The target is ribosomal protein L4 of the Staphylococcus aureus 50S subunit.

Target sequence: KMRRLALRSALSFKVQENGLTVVDAFNFEAPKTKELKNVLSTLEQPKKVLVVTENEDVNVELSARNIPGVQVTTAKGLNVLDITNADSLVITEAAANKVEEVLG

Starting nanobody, numbered sequentially along the chain: QVQLVETGGGLVQAGGSLRLSCATSGFNLNAYVGGWYRQAPGKERELVASIRLSGRTNYADSVKGRFTISRDNAKNTISLEMNSLKPDDTAVYYCNIWPFFNRRDSNWGQGTQVTVSS

The predicted pose of the binder on its target:
Amino acid sequence: KMRRLALRSALSFKVQENGLTVVDAFNFEAPKTKELKNVLSTLEQPKKVLVVTENEDVNVELSARNIPGVQVTTAKGLNVLDITNADSLVITEAAANKVEEVLG
Amino acid sequence: QVQLVETGGGLVQAGGSLRLSCATSGFNLNAYVGGWYRQAPGKERELVASIRLSGRTNYADSVKGRFTISRDNAKNTISLEMNSLKPDDTAVYYCNIWPFFNRRDSNWGQGTQVTVSS
């Protein structure tokens, strides 16, 4: 549909800008802001990062709370506005698989 | 436009080895899924090997243990190492990739001929 087409286009722009990175998983058992920063620092990352997880992940969300410019959403919550506003997307493999089921 | 350049095909004797390479330019393979397919004359194109975003691999039963698929995102390549080649492996081999969010944006290479003589 048209909404899915817009989502694909926004993601395609991110890929063309080298602004979409797939990671295996975070696997946080507790909030770990330092570890999240370390993961994000290995990317060619500008200021605003959108992190996408398969389902709500309280530990990732809490880890991101104190990092300026980092926003967390889920595969189902992924939308054109958030994609367009971010400089980079970091998506887990599990979230990417869920997006593939819908968009792919 | 996405361009795929396949290299490494050729003529080889049974038992020999070849390394196929599929290179892309102008974008990051990190967000792509893909693999290698082959088509012998008069037959349907078949999956040979695929590699997921995570690096997880899948192989056709006929090539397990002999072929190895790998990806190098820094070099923007997907490679197929083919060992212990058999005459039945003779085919045109195609690289195929697509972004995980859009299978319809499928990109095929032109194909490279692999011929295995007895």

All structures and binding outcomes here are computed predictions, and none has been checked by experiment.

## Mutant 1: R52Y/F100Y

The binder bearing R52Y/F100Y is predicted to stick to the target less well than the starting design, which remains the reference. In CDR3, F100 rests on a hydrophobic patch formed by target L20, I91, A96 and V99. Y100 touches only target V22 and A96, and the binder shifts, while Y52 in CDR2 settles against target E93. The added hydroxyl at position 100 may suit the nonpolar patch poorly, although either mutation could be responsible.

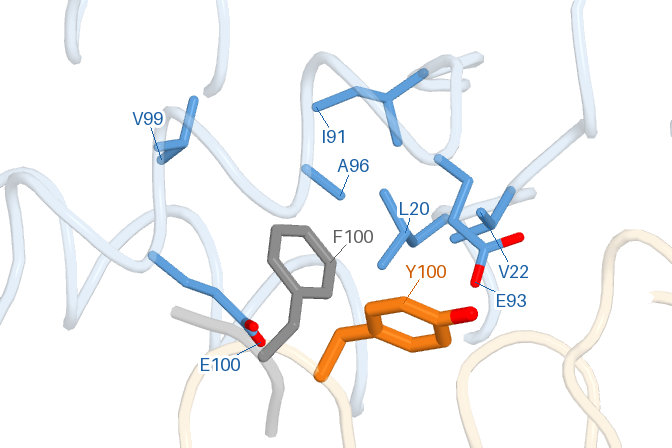
F100Y near target L20, V22, I91, A96 and V99, with the old side chain gray, the new one orange and target residues blue. In every panel, a dashed line is a polar contact in that particular model; the text follows the consensus of the predictions, so the two can differ.

## Mutant 2: A31P/S54N

With A31P/S54N in place, the binder is predicted to bind more tightly. In CDR1, A31 only grazes the target, whereas P31 packs against target V15. In CDR2, N54 keeps the serine's hydrogen bond to target E93 and adds packing against that residue. A closer fit at either site could explain the gain, and proline may also stiffen its loop. Both mutations are carried forward.

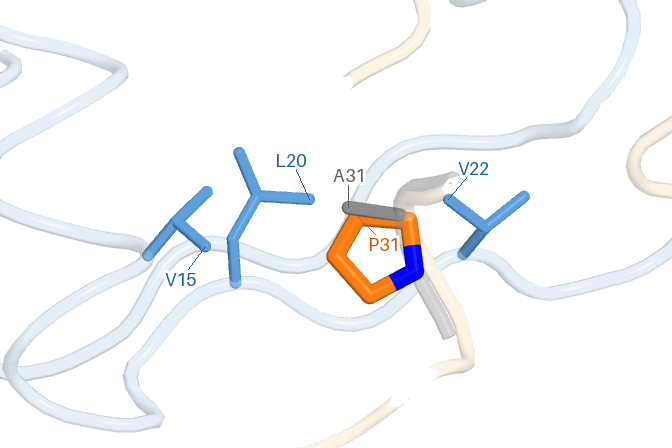
A31P beside target V15, L20 and V22.

## Mutant 3: Y32K/F100I

The affinity of Y32K/F100I is estimated to be far lower than that of the reference. Two aromatic rings are removed: Y32 in CDR1, which lies against target V15, and F100, which covers the hydrophobic patch. The mutant cannot be placed reliably on the target, so lost nonpolar packing is only an inference from the old contacts.

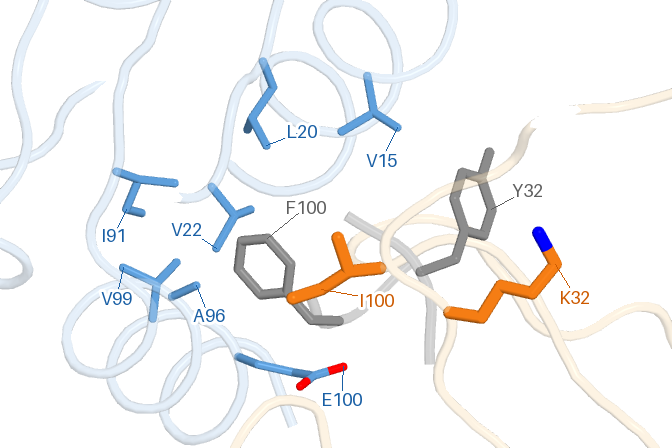
F100I and Y32K with target V15, L20, V22, I91, A96 and V99.

## Mutant 4: V33N/N102D

Once V33N/N102D is introduced, the nanobody is expected to become a tighter binder. V33 in CDR1 has no stable contact, but the amide of N33 hydrogen-bonds to target E100. In CDR3, D102 lies against target R8 as the asparagine did. Its negative charge plausibly suits that arginine, although no salt bridge is modelled. This mutant becomes the reference.

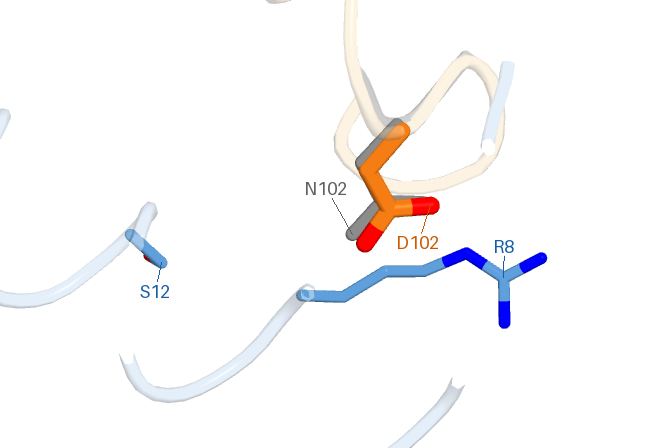
N102D next to target R8 and S12.

## Mutant 5: N33S/F100W

The binder bearing N33S/F100W is predicted to hold the target less well than the reference. The shorter S33 loses the hydrogen bond to target E100. W100 retains the hydrophobic patch, also touches target E100 and hydrogen-bonds to the backbone of target A96. The loss at position 33 may outweigh these additions, or the larger ring may fit less comfortably than its contacts suggest.

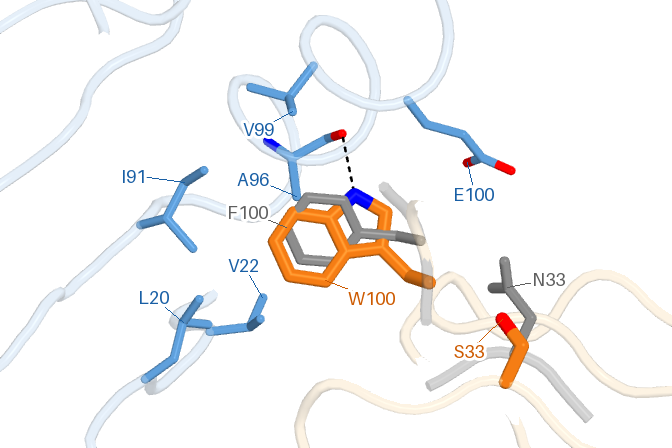
F100W and N33S with target L20, I91, A96, V99 and E100.

## Mutant 6: R52N/F100M

With R52N/F100M, the binder is predicted to bind far more loosely. In the reference, R52 forms a salt bridge with target E100, beside the patch occupied by binder F100. Asparagine lacks the charge for that bridge, and methionine replaces a flat ring with a flexible chain. Either could matter, but no dependable model of the complex is obtained.

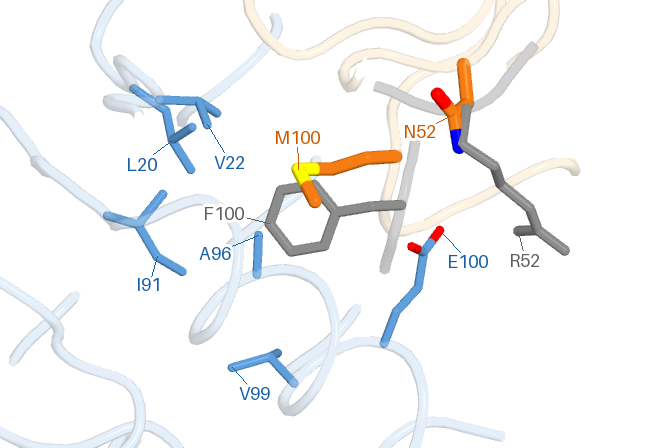
F100M and R52N with target L20, I91, A96, V99 and E100.

## Mutant 7: L53D/F100L

The estimated affinity of L53D/F100L is far below that of the reference. L100 gives up the hydrophobic patch and contacts only target E100. The binder shifts, and its N33 loses the hydrogen bond to that glutamate. D53 in CDR2 makes little contact, like the leucine before it, but brings a negative charge near nonpolar target V22 and acidic target E93, which is probably unfavorable.

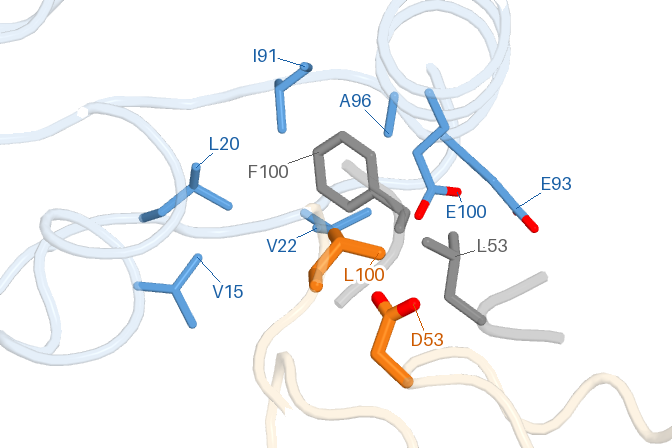
F100L and L53D with target L20, V22, I91, E93, A96 and E100.

## Mutant 8: Y32W/D102R

Introducing Y32W/D102R gives a weaker predicted binder. W32 keeps the contact with target V15, while binder P31 moves from that valine to target L20. R102 gains a hydrogen bond to target S12 but still lies against target R8. Repulsion between the arginines is a plausible cost, though its effect cannot be separated from that of the bulkier ring at position 32.

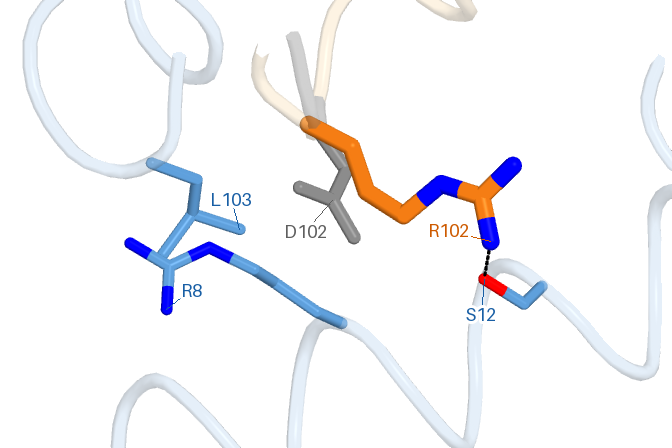
D102R near target R8, S12 and L103.

## Mutant 9: N28A/F100Y

The binder bearing N28A/F100Y is modelled as sticking less well than the reference. In CDR1, A28 preserves the backbone hydrogen bond to target N18. Y100 keeps much of the hydrophobic patch and touches target E100, but loses target I91. The same contact is lost in mutant 1, which suggests that tyrosine seats differently from phenylalanine here.

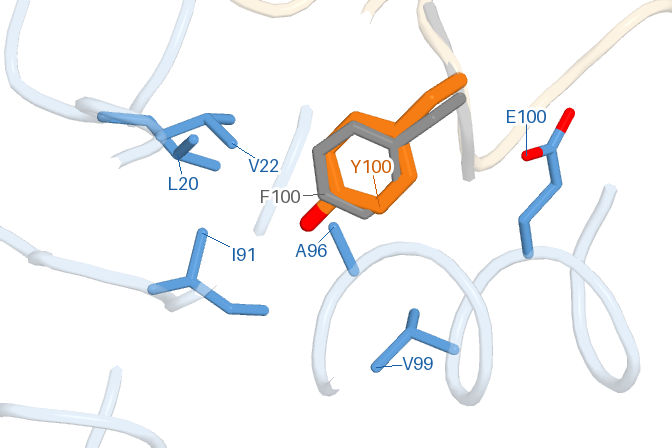
F100Y among target L20, I91, A96, V99 and E100.

## Mutant 10: F27N/L53F

Once it carries F27N/L53F, the binder is predicted to bind more tightly. L53 only brushes target V22 and E93, whereas F53 packs against target V22, A96 and N97. Nearby, binder N54 gains a hydrogen bond to target N97. Position 27 in CDR1 has little contact before or after, so the longer reach of the ring at 53 is the likelier cause. Both mutations enter the reference.

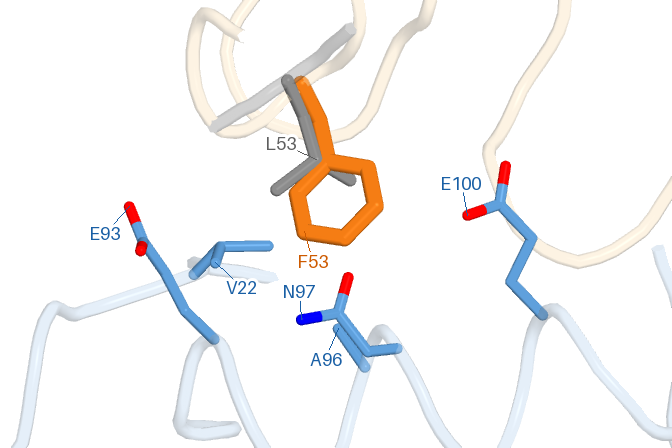
L53F with target V22, E93, A96 and N97.

## Mutant 11: F100L/D102E

The affinity of F100L/D102E is estimated to be lower than that of the reference. As in mutant 7, L100 loses the hydrophobic patch and touches only target E100, and binder N33 loses its hydrogen bond. E102 keeps the negative charge but leaves target R8 to hydrogen-bond with target S12. Both mutations are chemically conservative, which suggests that shape and length matter at these sites.

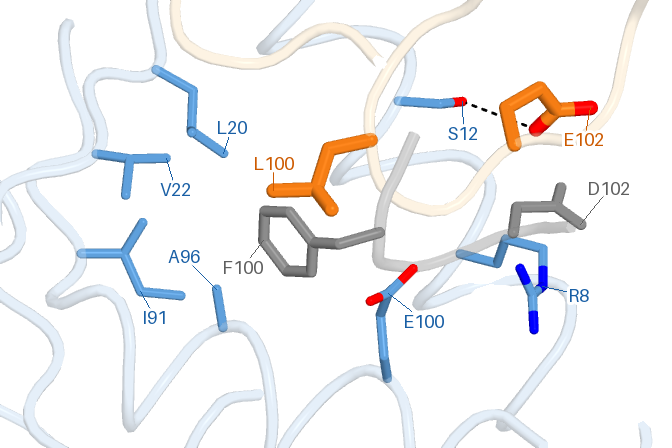
F100L and D102E with target R8, S12, L20, I91, A96 and E100.

## Mutant 12: N28I/N33K

Once N28I/N33K is introduced, the nanobody is expected to be a far weaker binder. I28 loses a marginal contact with target N18. K33 replaces the hydrogen bond to target E100 with a salt bridge, but binder F53 and N54 both lose target N97, and binder F100 loses target E100. A long lysine may crowd a glutamate already paired with binder R52, disturbing the surrounding contacts.

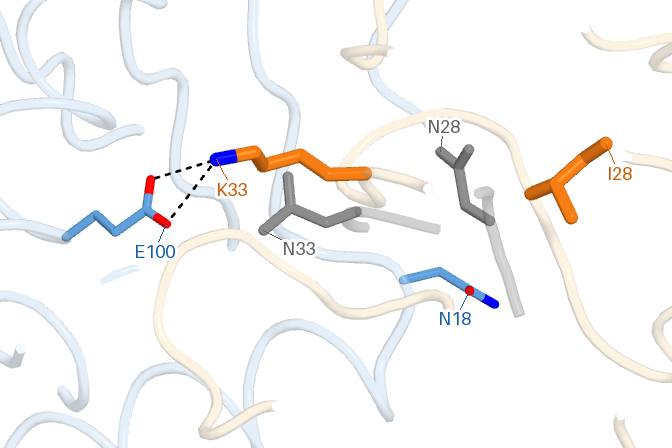
N33K and N28I with target N18 and E100.

## Mutant 13: N28L/R52K

The binder bearing N28L/R52K is predicted to stick better than the reference. N28 makes only glancing contact with target N18, whereas L28 packs against it, and the backbones of binder L28 and G26 both hydrogen-bond to it. K52 gives up the arginine's hydrogen bond to target N97, but keeps the salt bridge to target E100 and adds packing there. Either site may supply the gain, and both mutations are kept.

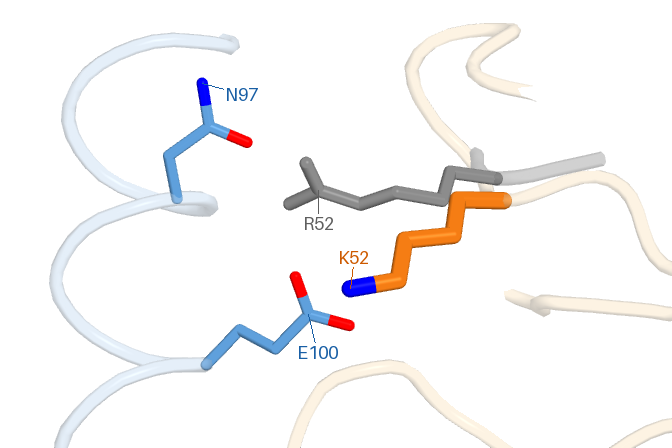
R52K beside target N97 and E100.

## Mutant 14: K52L/F101L

With K52L/F101L in place, predicted binding is far looser. Leucine cannot form the salt bridge that K52 makes with target E100. In CDR3, the other mutation removes a ring that spans target L11, S12, V15 and L103, a second, largely nonpolar surface. No reliable binding arrangement emerges, so the new contacts are unknown.

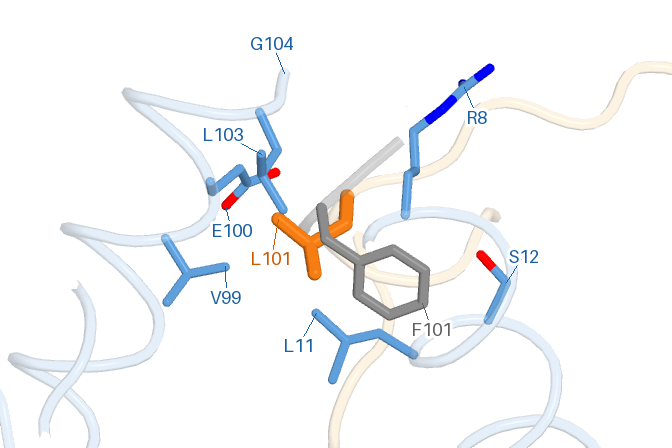
F101L with target R8, L11, S12, V99 and L103.

## Mutant 15: P31A/D102E

The computed affinity of P31A/D102E is far lower than that of the reference. Restoring A31 removes the proline's packing on target V15, and binder G26 and L28 lose their backbone hydrogen bonds to target N18. This is consistent with proline holding CDR1 in shape. E102 again trades target R8 for S12, however, and may share responsibility.

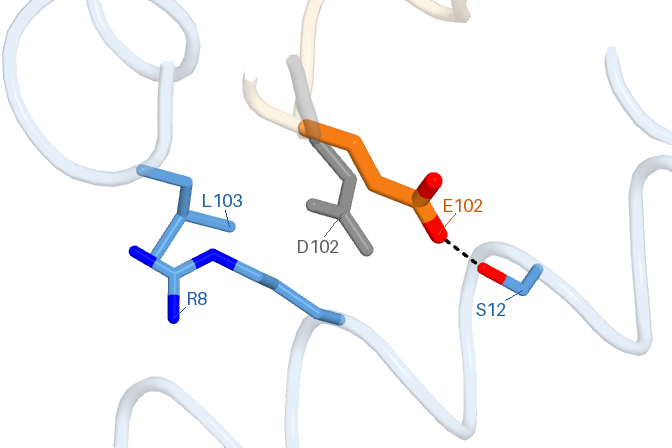
D102E near target R8, S12 and L103.

## Mutant 16: L28T/N54R

Introducing L28T/N54R is predicted to weaken the binder. T28 keeps the backbone hydrogen bond to target N18 but lacks the leucine's packing. R54 likewise keeps the hydrogen bond to target N97 but no longer rests on target E93, and binder F53 loses target N97. Since these hydrogen bonds survive, poorer packing is the likely explanation.

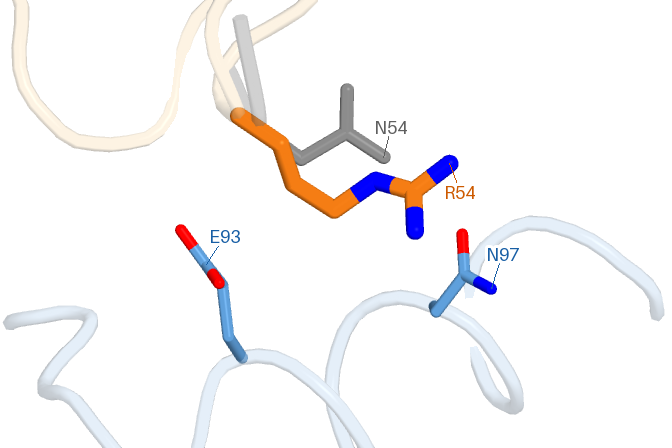
N54R beside target E93 and N97.

## Mutant 17: L28F/F101L

The binder bearing L28F/F101L is expected to stick far less well than the reference. A bulkier ring replaces the leucine lying against target N18, and the ring at binder position 101 is again taken from the surface around target L11 and V15. The modelled complex is too uncertain to yield contacts. The parallel with mutant 14 points to F101L, although neither mutant isolates it.

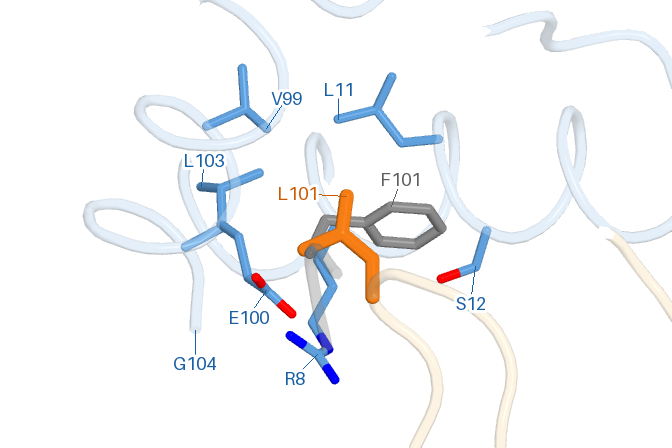
F101L among target R8, L11, S12, V99 and L103.

## Mutant 18: F53W/R104D

With F53W/R104D, the binder is predicted to bind far more loosely. W53 keeps target V22 and A96, exchanges target N97 for E93, and hydrogen-bonds to target E100. Position 104 in CDR3 has no stable contact in either form, though binder D102 now forms a salt bridge with target R8. Meanwhile, binder G26 and L28 let go of target N18. That loss may outweigh the new polar contacts, but how either mutation causes it is unclear.

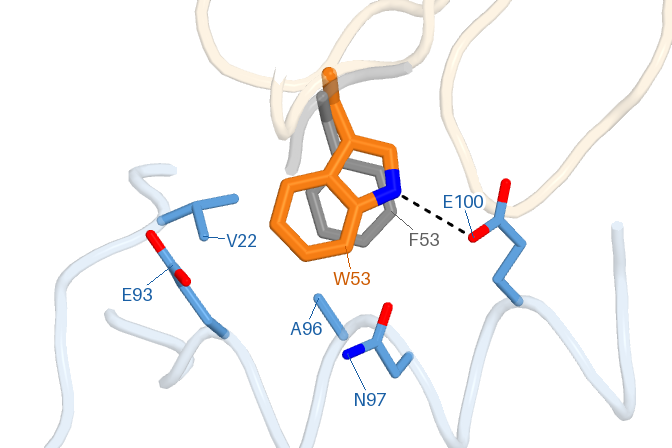
F53W with target V22, E93, A96, N97 and E100.

## Final design

The best design overall is mutant 13, which carries F27N/N28L/A31P/V33N/R52K/L53F/S54N/N102D. It is predicted to bind far better than the starting nanobody, and its interface is modelled with confidence.

Final sequence: QVQLVETGGGLVQAGGSLRLSCATSGNLLNPYNGGWYRQAPGKERELVASIKFNGRTNYADSVKGRFTISRDNAKNTISLEMNSLKPDDTAVYYCNIWPFFDRRDSNWGQGTQVTVSS

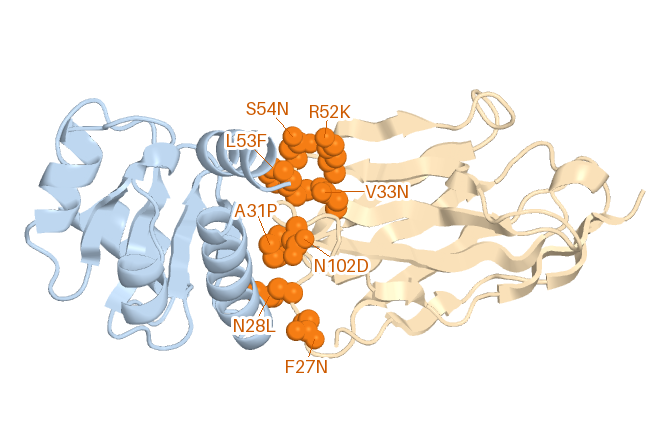
The whole final complex, with the target pale blue, the binder pale orange and side chains that differ from the start as orange spheres.

## What the predictions favor

The predictions favor a hydrophobic core built on two CDR3 phenylalanines. F100 covers target L20, V22, I91, A96 and V99, while F101 covers target L11, S12, V15 and L103. A phenylalanine at binder position 53 extends this packing to target N97. Because mutations always come in pairs here, the preferences at individual positions are inferred.

Around the core, the favored side chains match the target in both polarity and length. Target E100 takes a salt bridge from binder K52 and a hydrogen bond from the neutral binder N33. Binder N54 fits against target E93 and N97, and the short, acidic binder D102 lies on target R8. In CDR1, P31 and Y32 pack against target V15, while L28 and the nearby backbone hold target N18.

The main changes to avoid are replacements of binder F100 or F101, since every such mutant has weaker predicted binding, even with another aromatic residue at 100. The predictions also disfavor binders that lose the positive charge at 52 or the proline at 31, or that carry lysine or serine at 33, aspartate or tryptophan at 53, or arginine or glutamate at 102. An added hydrogen bond or salt bridge does not ensure better predicted binding when existing packing is lost alongside it.